# A nanobody against Synaptotagmin-12

The binder covers a stretch of strands and loops on Synaptotagmin-12 where positively charged side chains lie beside a tryptophan, a methionine and exposed backbone.

Target sequence: MFSLSYLPTAERLTVVVVKARNLKFPQDRESGDSFVKVYLLQHGKKVHKKRTSVKKRERSPIFNEAMIFSVPVHTLQTIQLRVTVAESTGESRTCPIGHVIVGTQASGKALSHWNQMLSSLRKPIAMWHPLRK

Starting nanobody: EVQLVESGGGLVQPGGSLRLSCAASGRTSSILEMGWFRQAPGKGRELVASIVISTGSTYYPDSVEGRFTISRDNAKRMVYLQMNSLRAEDTAVYYCAADTGLNPSKDFDYWGQGTQVTVSS

Predicted structure:
């Protein structure tokens, strides 16, 4: 679950990574060390990256961490956010668990989330998303 | 403070349906998410459905997806669990839970007393 809000006057996109539930770790492990990466994509190209802290030995981690991106109003039609949950396996190694992409080119729940953010400016809009590989 | 009261539990045959209700009272404007948990004898509590109160966004674990539906009526301060195609393994005490953000390291802060659901021939 994450929330989205946009403040047009400050050109500020805020993502709050709230929590995840029932993460599926490799080798059917019951828990692992997870974190969330958020990429800002412009025309499909990664232009900014932010990440949460690592939550250790949790199947259903709670983050409650905010990420702020500077996003000009005229670019809202061409940007995407890729939200990736990953495992930290030690030795600076990470392994993706799954992701979701939101933006105007998304579909279903991901598009609905983006559109609700745009229709309810300055208000945090929180939704659950299934992770895709 | 939030109080939660479950109702609608009972005895039902395999393949049957049951609708649980949860009434919320107190400082209900602070509720961010509500959920249904179940606990079978000798097992831990298991989340079976949740709903974000402001958006209606839902979550289901794989074990119950397609058979259970959570819904809300914000005007009545009610949350419902529609359970269809019930099986013996669904027999449990079902608890309503609410997250108010009181403890940022917990998923849910407040719990009802539970309602028994028994699926038996």
């Amino acid at each position: 679950m994450f929330s989205l809000s946009y403040l047009p006057t400050a050109e500020r996109l805020t993502v709050v990574v709230v929590k995840a539930r029932n993460l599926k770790f490799p080798q059917d492990r019951e828990s692992g060390d997870s974190f969330v990466k958020v990429y800002l994509l412009q025309h499909g190209k990664k232009v900014h990256k932010k990440r949460t802290s690592v939550k250790k030995r949790e199947r259903s981690p709670i983050f409650n961490e905010a990420m702020i991106f500077s996003v000009p109003v005229h670019t809202l039609q061409t940007i995407q956010l890729r939200v990736t949950v990953a495992e930290s396996t030690g030795e600076s190694r990470t392994c993706p668990i799954g992701h979701v992409i939101v933006g105007t080119q998304a579909s279903g729940k991901a598009l609905s989330h983006w559109n609700q953010m745009l229709s309810s400016l300055r208000k945090p809009i929180a939704m659950w998303h299934p992770l895709r590989k | 403070e939030v109080q939660l009261v479950e109702s609608g539990g009972g005895l039902v045959q395999p393949g049957g349906s049951l609708r649980l209700s949860c009434a919320a009272s107190g400082r209900t404007s602070s509720i961010l998410e509500m959920g249904w948990f179940r606990q079978a004898p000798g097992k831990g509590r298991e989340l079976v459905a949740s709903i974000v109160i402001s958006t209606g966004s839902t979550y289901y674990p794989d074990s119950v997806e397609g058979r259970f539906t959570i819904s809300r009526d914000n005007a009545k301060r009610m949350v419902y669990l529609q359970m269809n195609s019930l099986r013996a393994e669904d027999t449990a005490v079902y608890y309503c839970a609410a997250d108010t953000g009181l403890n940022p390291s917990k998923d849910f802060d407040y719990w009802g007393q539970g309602t028994q659901v028994t699926v038996s021939s």

Nothing here is measured in a lab: all structures and outcomes are computed. Numbering runs sequentially along each chain, without an antibody scheme. Every replacement is in the binder, and each variant is built on and compared with the incumbent, the best design so far.

## The charged patch and its rim

Q: Is predicted binding increased, decreased or unchanged by Asp99Thr with Asp107Ser?

A: Decreased. Both aspartates form salt bridges with target Lys19, and Asp107 also with target Arg21. Thr99 makes no steady contact, while Ser107 hydrogen-bonds to target Lys19 and rests against target Ile62. The pose shifts, and binder Glu33 loses target Arg21 and Trp128. Neutral hydroxyls seem poor substitutes for acids here.

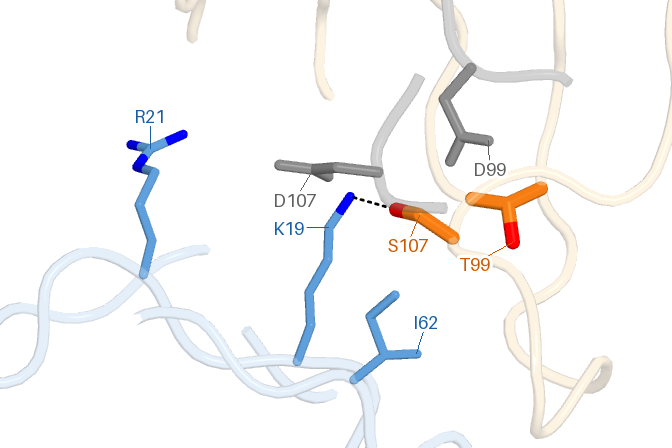
Asp99Thr and Asp107Ser near target Lys19, Arg21 and Ile62, with old side chains gray, new ones orange and target residues blue. Here and below, any dashes link polar atoms that lie close in one sampled model; the description keeps to bonds found in a majority of the models.

Q: What is the predicted consequence of Tyr59Arg with Ser105Asp?

A: Decline. Tyr59 lies against target Arg21 and Trp128 and hydrogen-bonds to target Asn22, while Ser105 grazes target Ile62. The variant docks differently, with Arg59 beside the like-charged target Arg51 and Asp105 paired with target Arg82. Losing the ring may unseat the binder, but neither replacement is isolated.

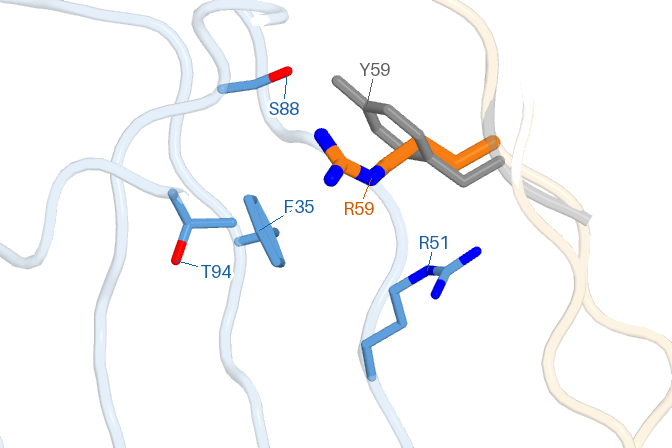
Tyr59Arg near target Phe35 and Arg51, with the old binder laid onto the new pose.

Q: Is the Ser50Gly, Thr58Asp variant predicted to bind more strongly than the incumbent, or more weakly?

A: Far more weakly, with no reliable pose. Ser50 hydrogen-bonds to target Arg21, whereas Thr58 only brushes target Lys109 and Trp128. Glycine has no hydroxyl to offer, a plausible cost, though Asp58 may contribute.

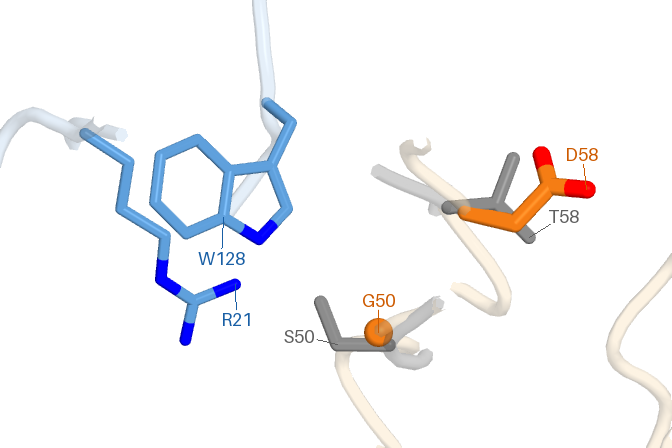
Ser50Gly and Thr58Asp near target Arg21 and Trp128, overlaid on the earlier pose.

Q: Where does Ser50Gln alone land in the predictions, relative to the incumbent?

A: Far below it, and the binder cannot be placed with confidence. Glutamine can hydrogen-bond but is much longer than serine, suggesting that the spot beside target Arg21 needs a small polar group.

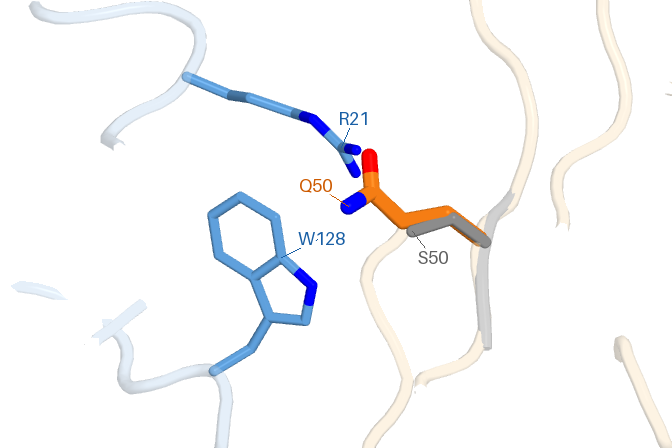
Ser50Gln near target Arg21 and Trp128, overlaid on the earlier pose.

Q: Does Glu33Ile raise predicted binding, lower it or leave it unchanged?

A: It lowers it sharply, leaving no trustworthy pose. Glu33, in CDR1, forms salt bridges with target Lys19 and Arg21 and a hydrogen bond with target Trp128. Isoleucine's hydrocarbon side chain can do none of this, which likely explains the drop.

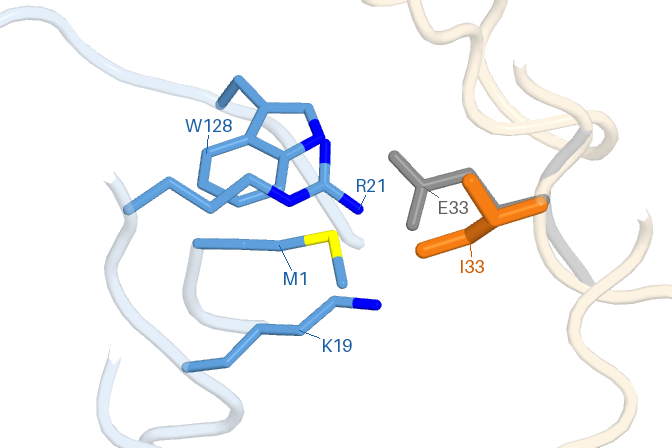
Glu33Ile among target Lys19, Arg21 and Trp128, overlaid on the earlier pose.

Q: How would you sum up the modelled effect of Asp99Glu?

A: A steep decline, with no dependable pose. The charge that pairs with target Lys19 is kept but sits one carbon further out, so length apparently matters as well as charge.

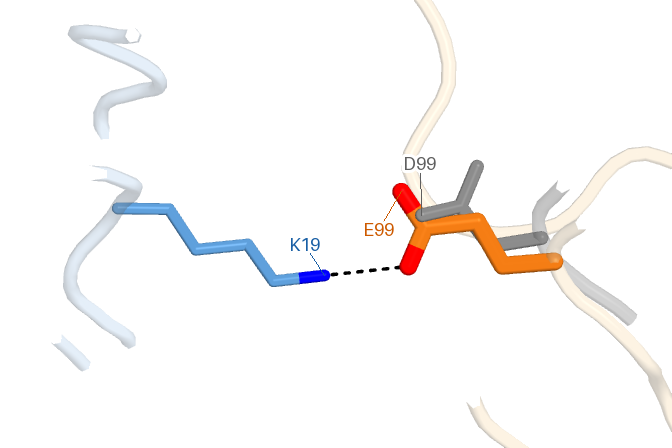
Asp99Glu beside target Lys19.

Q: Do Ser50Asn and Ser57Ala make a stronger predicted binder or a weaker one?

A: A much weaker one, whose placement is uncertain. Ser57 lies against target Met127 and hydrogen-bonds to the backbone of target Trp128. Alanine lacks its hydroxyl, and asparagine may crowd the place where Ser50 meets target Arg21. Either could be responsible.

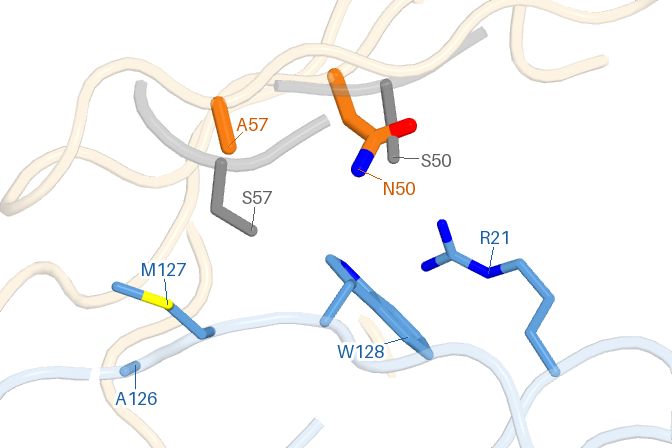
Ser50Asn and Ser57Ala near target Arg21, Met127 and Trp128.

## CDR3 beside target Ile62

Q: Where do Pro104Arg, Ser105Glu and Asp107Glu together place the design in the predictions?

A: Above the incumbent, and all three are carried forward. Glu107 keeps the salt bridges to target Lys19 and Arg21 and adds packing on target Ile62. Position 104 loses its backbone hydrogen bond to target Asn64, and Arg104 and Glu105 only skim the surface. Binder Leu32, Glu33 and Val52 gain contact with target Met1, while binder Asp62 loses its salt bridge to target Lys24. Glutamate's reach may help, but the credit belongs to the set.

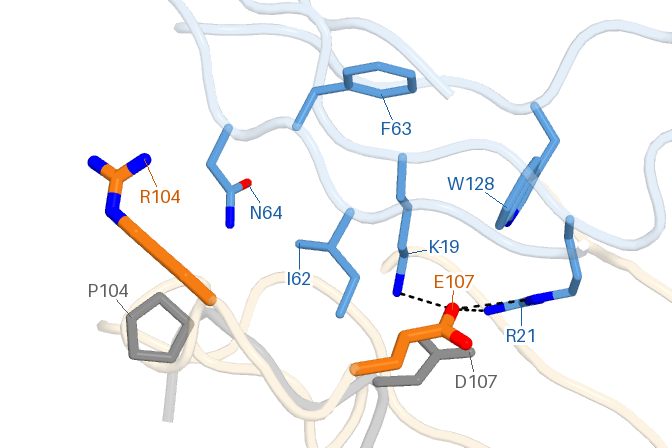
Pro104Arg and Asp107Glu near target Lys19, Arg21, Ile62 and Asn64.

## CDR2 along target Ala126 to Trp128

Q: How does expected binding change with Val52Ile, Thr55Trp and Asn103Tyr?

A: It decreases greatly, and no convincing pose emerges. Val52 touches target Met1 and Ala126. Thr55 lies against target Ile125 and Met127 and hydrogen-bonds to the backbone of target Ala126, while Asn103 is peripheral. Each replacement adds bulk, perhaps too much for this close fit.

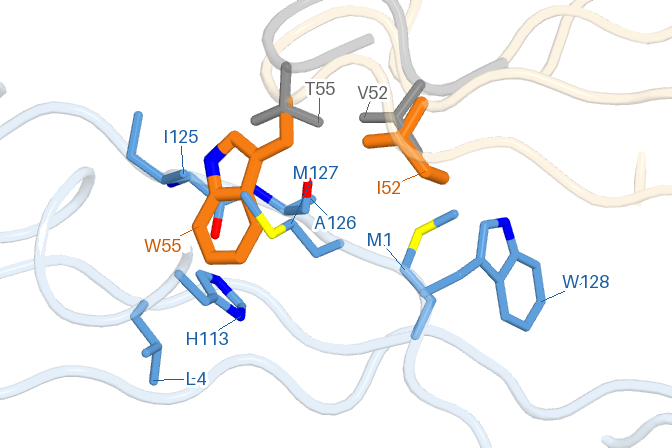
Val52Ile and Thr55Trp near target Met1, Ala126 and Met127, overlaid on the earlier pose.

Q: What verdict describes the predicted result of Tyr59Phe?

A: Improvement, and Phe59 joins the incumbent. Tyr59 no longer hydrogen-bonds to target Asn22 at this stage. Phenylalanine keeps the ring against target Arg21 and Trp128 and also packs against that asparagine. The ring seems to do the work, with the hydroxyl dispensable.

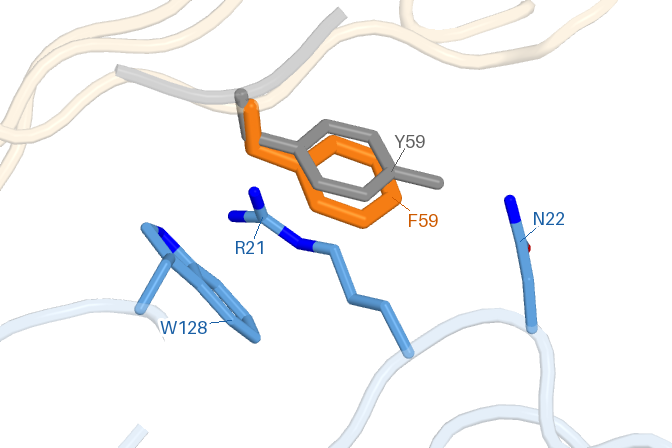
Tyr59Phe among target Arg21, Asn22 and Trp128.

Q: Is Ser57Asp expected to strengthen binding or weaken it?

A: To weaken it greatly, with no reliable pose. Serine's hydroxyl can donate or accept a hydrogen bond at the backbone of target Trp128. Aspartate is larger and only accepts, and its charge may be unwelcome beside target Met127.

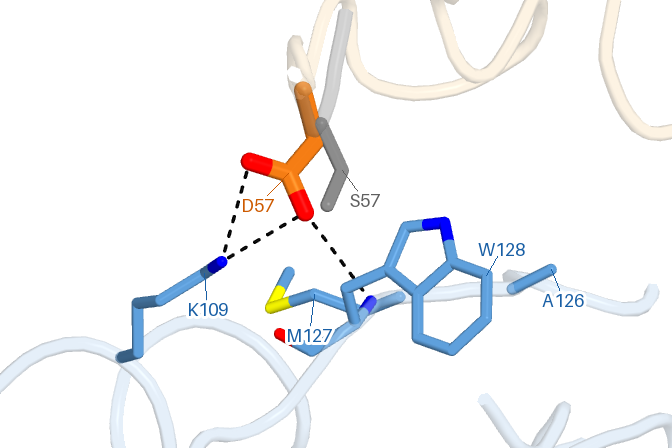
Ser57Asp near target Met127 and Trp128.

Q: Where do the predictions put Thr55Met with Ser57Met?

A: Far below the incumbent, without a settled pose. Thr55 and Ser57 hydrogen-bond to the backbone of target Ala126 and Trp128, respectively. Methionines are long and lack hydroxyls, so they probably cannot sustain this close approach.

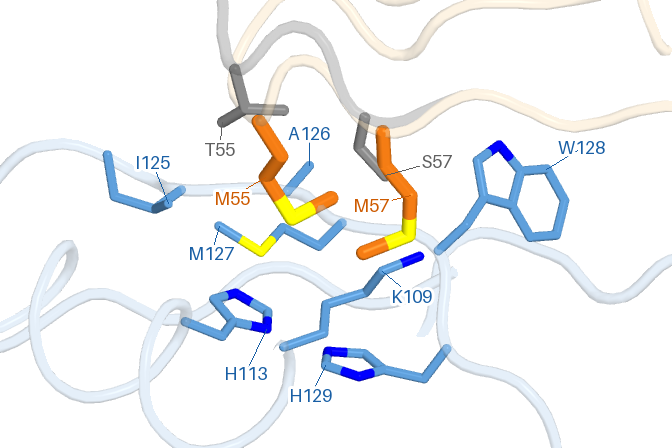
Thr55Met and Ser57Met along target Ala126 to Trp128, overlaid on the earlier pose.

Q: Do Ser57Leu, Thr58Leu and Asp99Gln increase or decrease modelled binding?

A: They decrease it heavily, and the pose is in doubt. Leu57 lacks the hydroxyl facing target Trp128, and Gln99 lacks the charge facing target Lys19. Either loss might suffice, and the role of position 58, which only grazes that tryptophan, is unresolved.

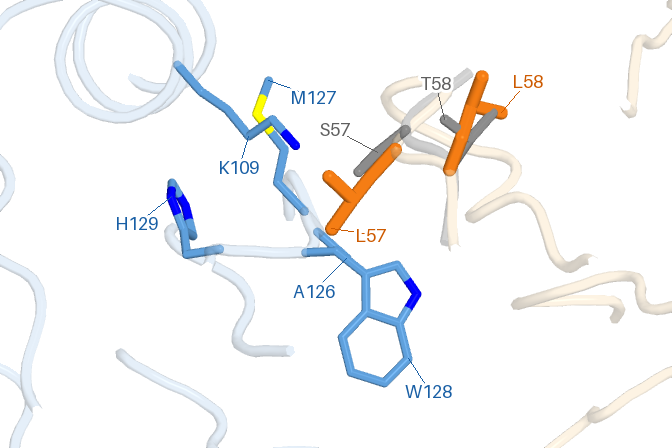
Ser57Leu and Thr58Leu near target Met127 and Trp128, overlaid on the earlier pose.

Q: Briefly, what is the computed consequence of Phe59Leu?

A: A large decline. Leucine keeps contact with target Arg21 but loses target Asn22 and Trp128. Binder Ser57 and Val52 also lose contacts, and new hydrogen bonds from CDR3 to target Asn64 do not compensate. A flat aromatic face, rather than hydrophobicity alone, seems necessary.

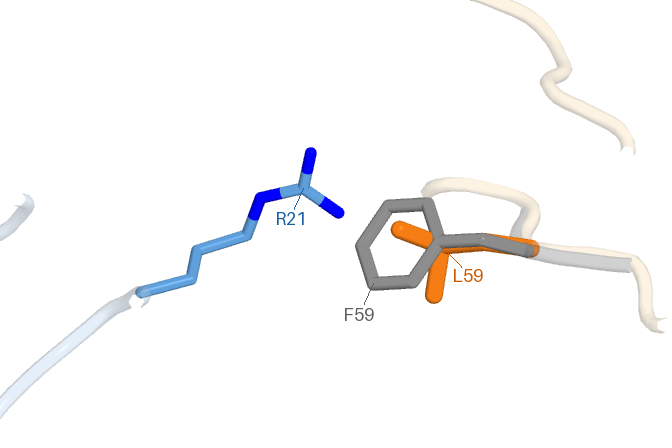
Phe59Leu beside target Arg21, with the old binder laid onto the new pose.

## The CDR3 edge and the contacts around target Met1 and Ala126

Q: Is the Gly101Asn, Asp109Leu variant a stronger or weaker predicted binder?

A: A stronger one, and it becomes the incumbent. Gly101 brushes target Asn64, and Asn101 brushes target Val18 too. Binder position 109 has no steady target contact before or after. The contacts do not explain the gain.

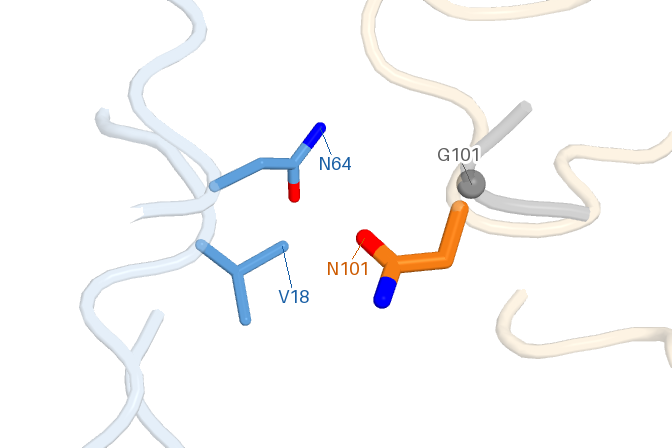
Gly101Asn near target Val18 and Asn64.

Q: Where does the Leu32Ile, Glu33Ala, Asp99Ser variant rank in the predictions?

A: Far below the incumbent, with no credible pose. Leu32 rests on target Met1, and isoleucine changes its shape. The likelier cost is removing Glu33, which engages target Lys19, Arg21 and Trp128, together with Asp99, another partner of that lysine.

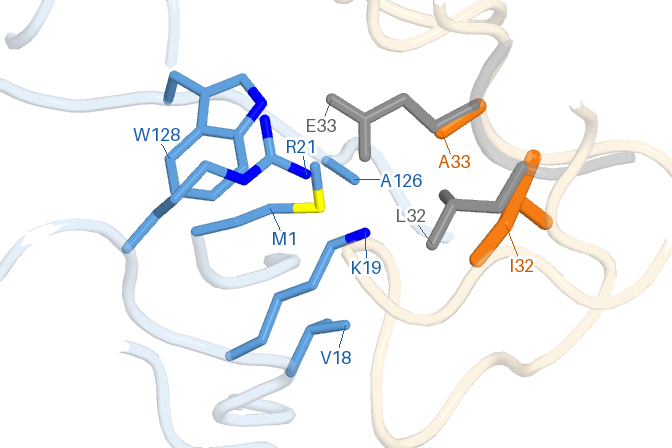
Leu32Ile and Glu33Ala near target Met1, Lys19 and Arg21, overlaid on the earlier pose.

Q: Is computed binding higher, lower or the same with Thr55Tyr?

A: Much lower. Tyrosine lies against target Ile125 but gives up threonine's hydrogen bond to the backbone of target Ala126 and its contact with target Met127. Binder Leu32, Glu33 and Val52 lose packing too. The large ring probably pushes the loop away.

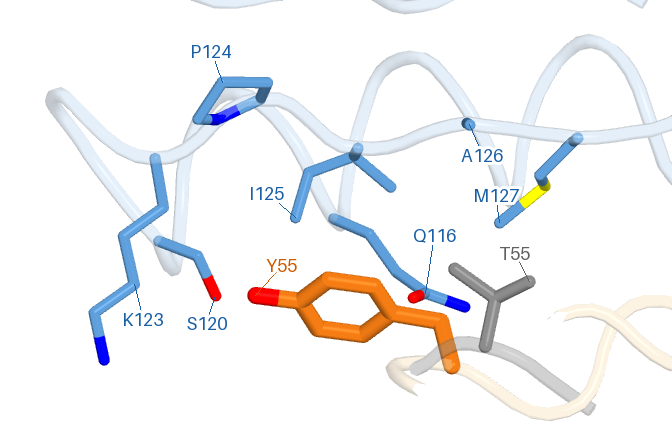
Thr55Tyr near target Ile125, Ala126 and Met127.

Q: In short, what is predicted for Leu32Ile, Val52Tyr and Arg104Lys?

A: A severe decline, with the pose undetermined. Leu32 and Val52 meet target Met1, and Val52 also target Ala126, while Arg104 scarcely reaches target Ile62. Tyrosine may overfill valine's space, though no replacement here is tested alone.

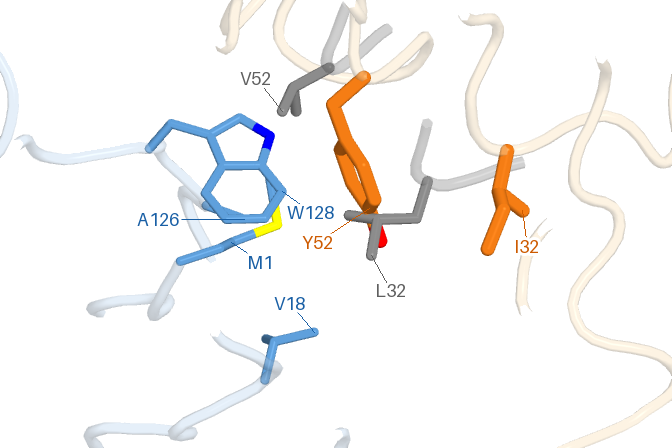
Leu32Ile and Val52Tyr near target Met1 and Ala126, overlaid on the earlier pose.

## The whole interface

The best design carries Tyr59Phe, Gly101Asn, Pro104Arg, Ser105Glu, Asp107Glu and Asp109Leu. It is predicted to bind far better than the start, with a confidently modelled interface.

Final nanobody: EVQLVESGGGLVQPGGSLRLSCAASGRTSSILEMGWFRQAPGKGRELVASIVISTGSTFYPDSVEGRFTISRDNAKRMVYLQMNSLRAEDTAVYYCAADTNLNREKEFLYWGQGTQVTVSS

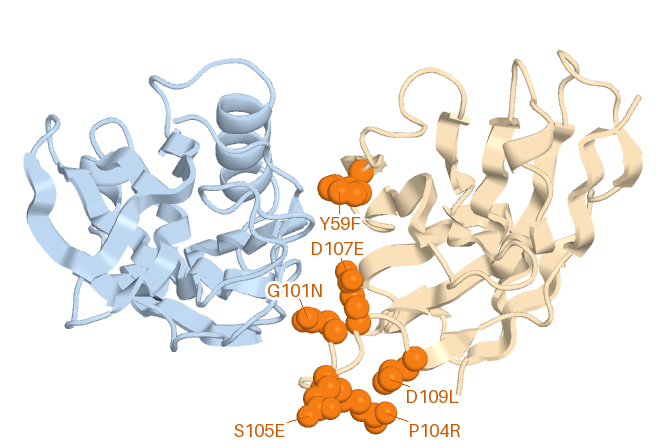
The final complex, with the target pale blue, the binder pale orange and side chains that differ from the start as orange spheres.

The predictions favor acids around target Lys19 and Arg21: binder Glu33, the short Asp99, and an acid at 107, glutamate in the best design. They also favor the small Ser50 and an aromatic ring at 59, preferably phenylalanine, against target Arg21 and Trp128.

Along the backbone of target Ala126 to Trp128, they favor the compact hydroxyl side chains of binder Thr55 and Ser57. Binder Leu32 and Val52 cover target Met1, and in the framework Leu47 meets target Arg21 while Asp62 pairs with target Lys24, though none of these four is tested alone.

The predictions leave most room for change in CDR3 at 101, 104, 105 and 109. They argue against neutralizing the acids at 33, 99 and 107, lengthening Asp99, removing the ring at 59, or adding bulk at 50, 55 and 57.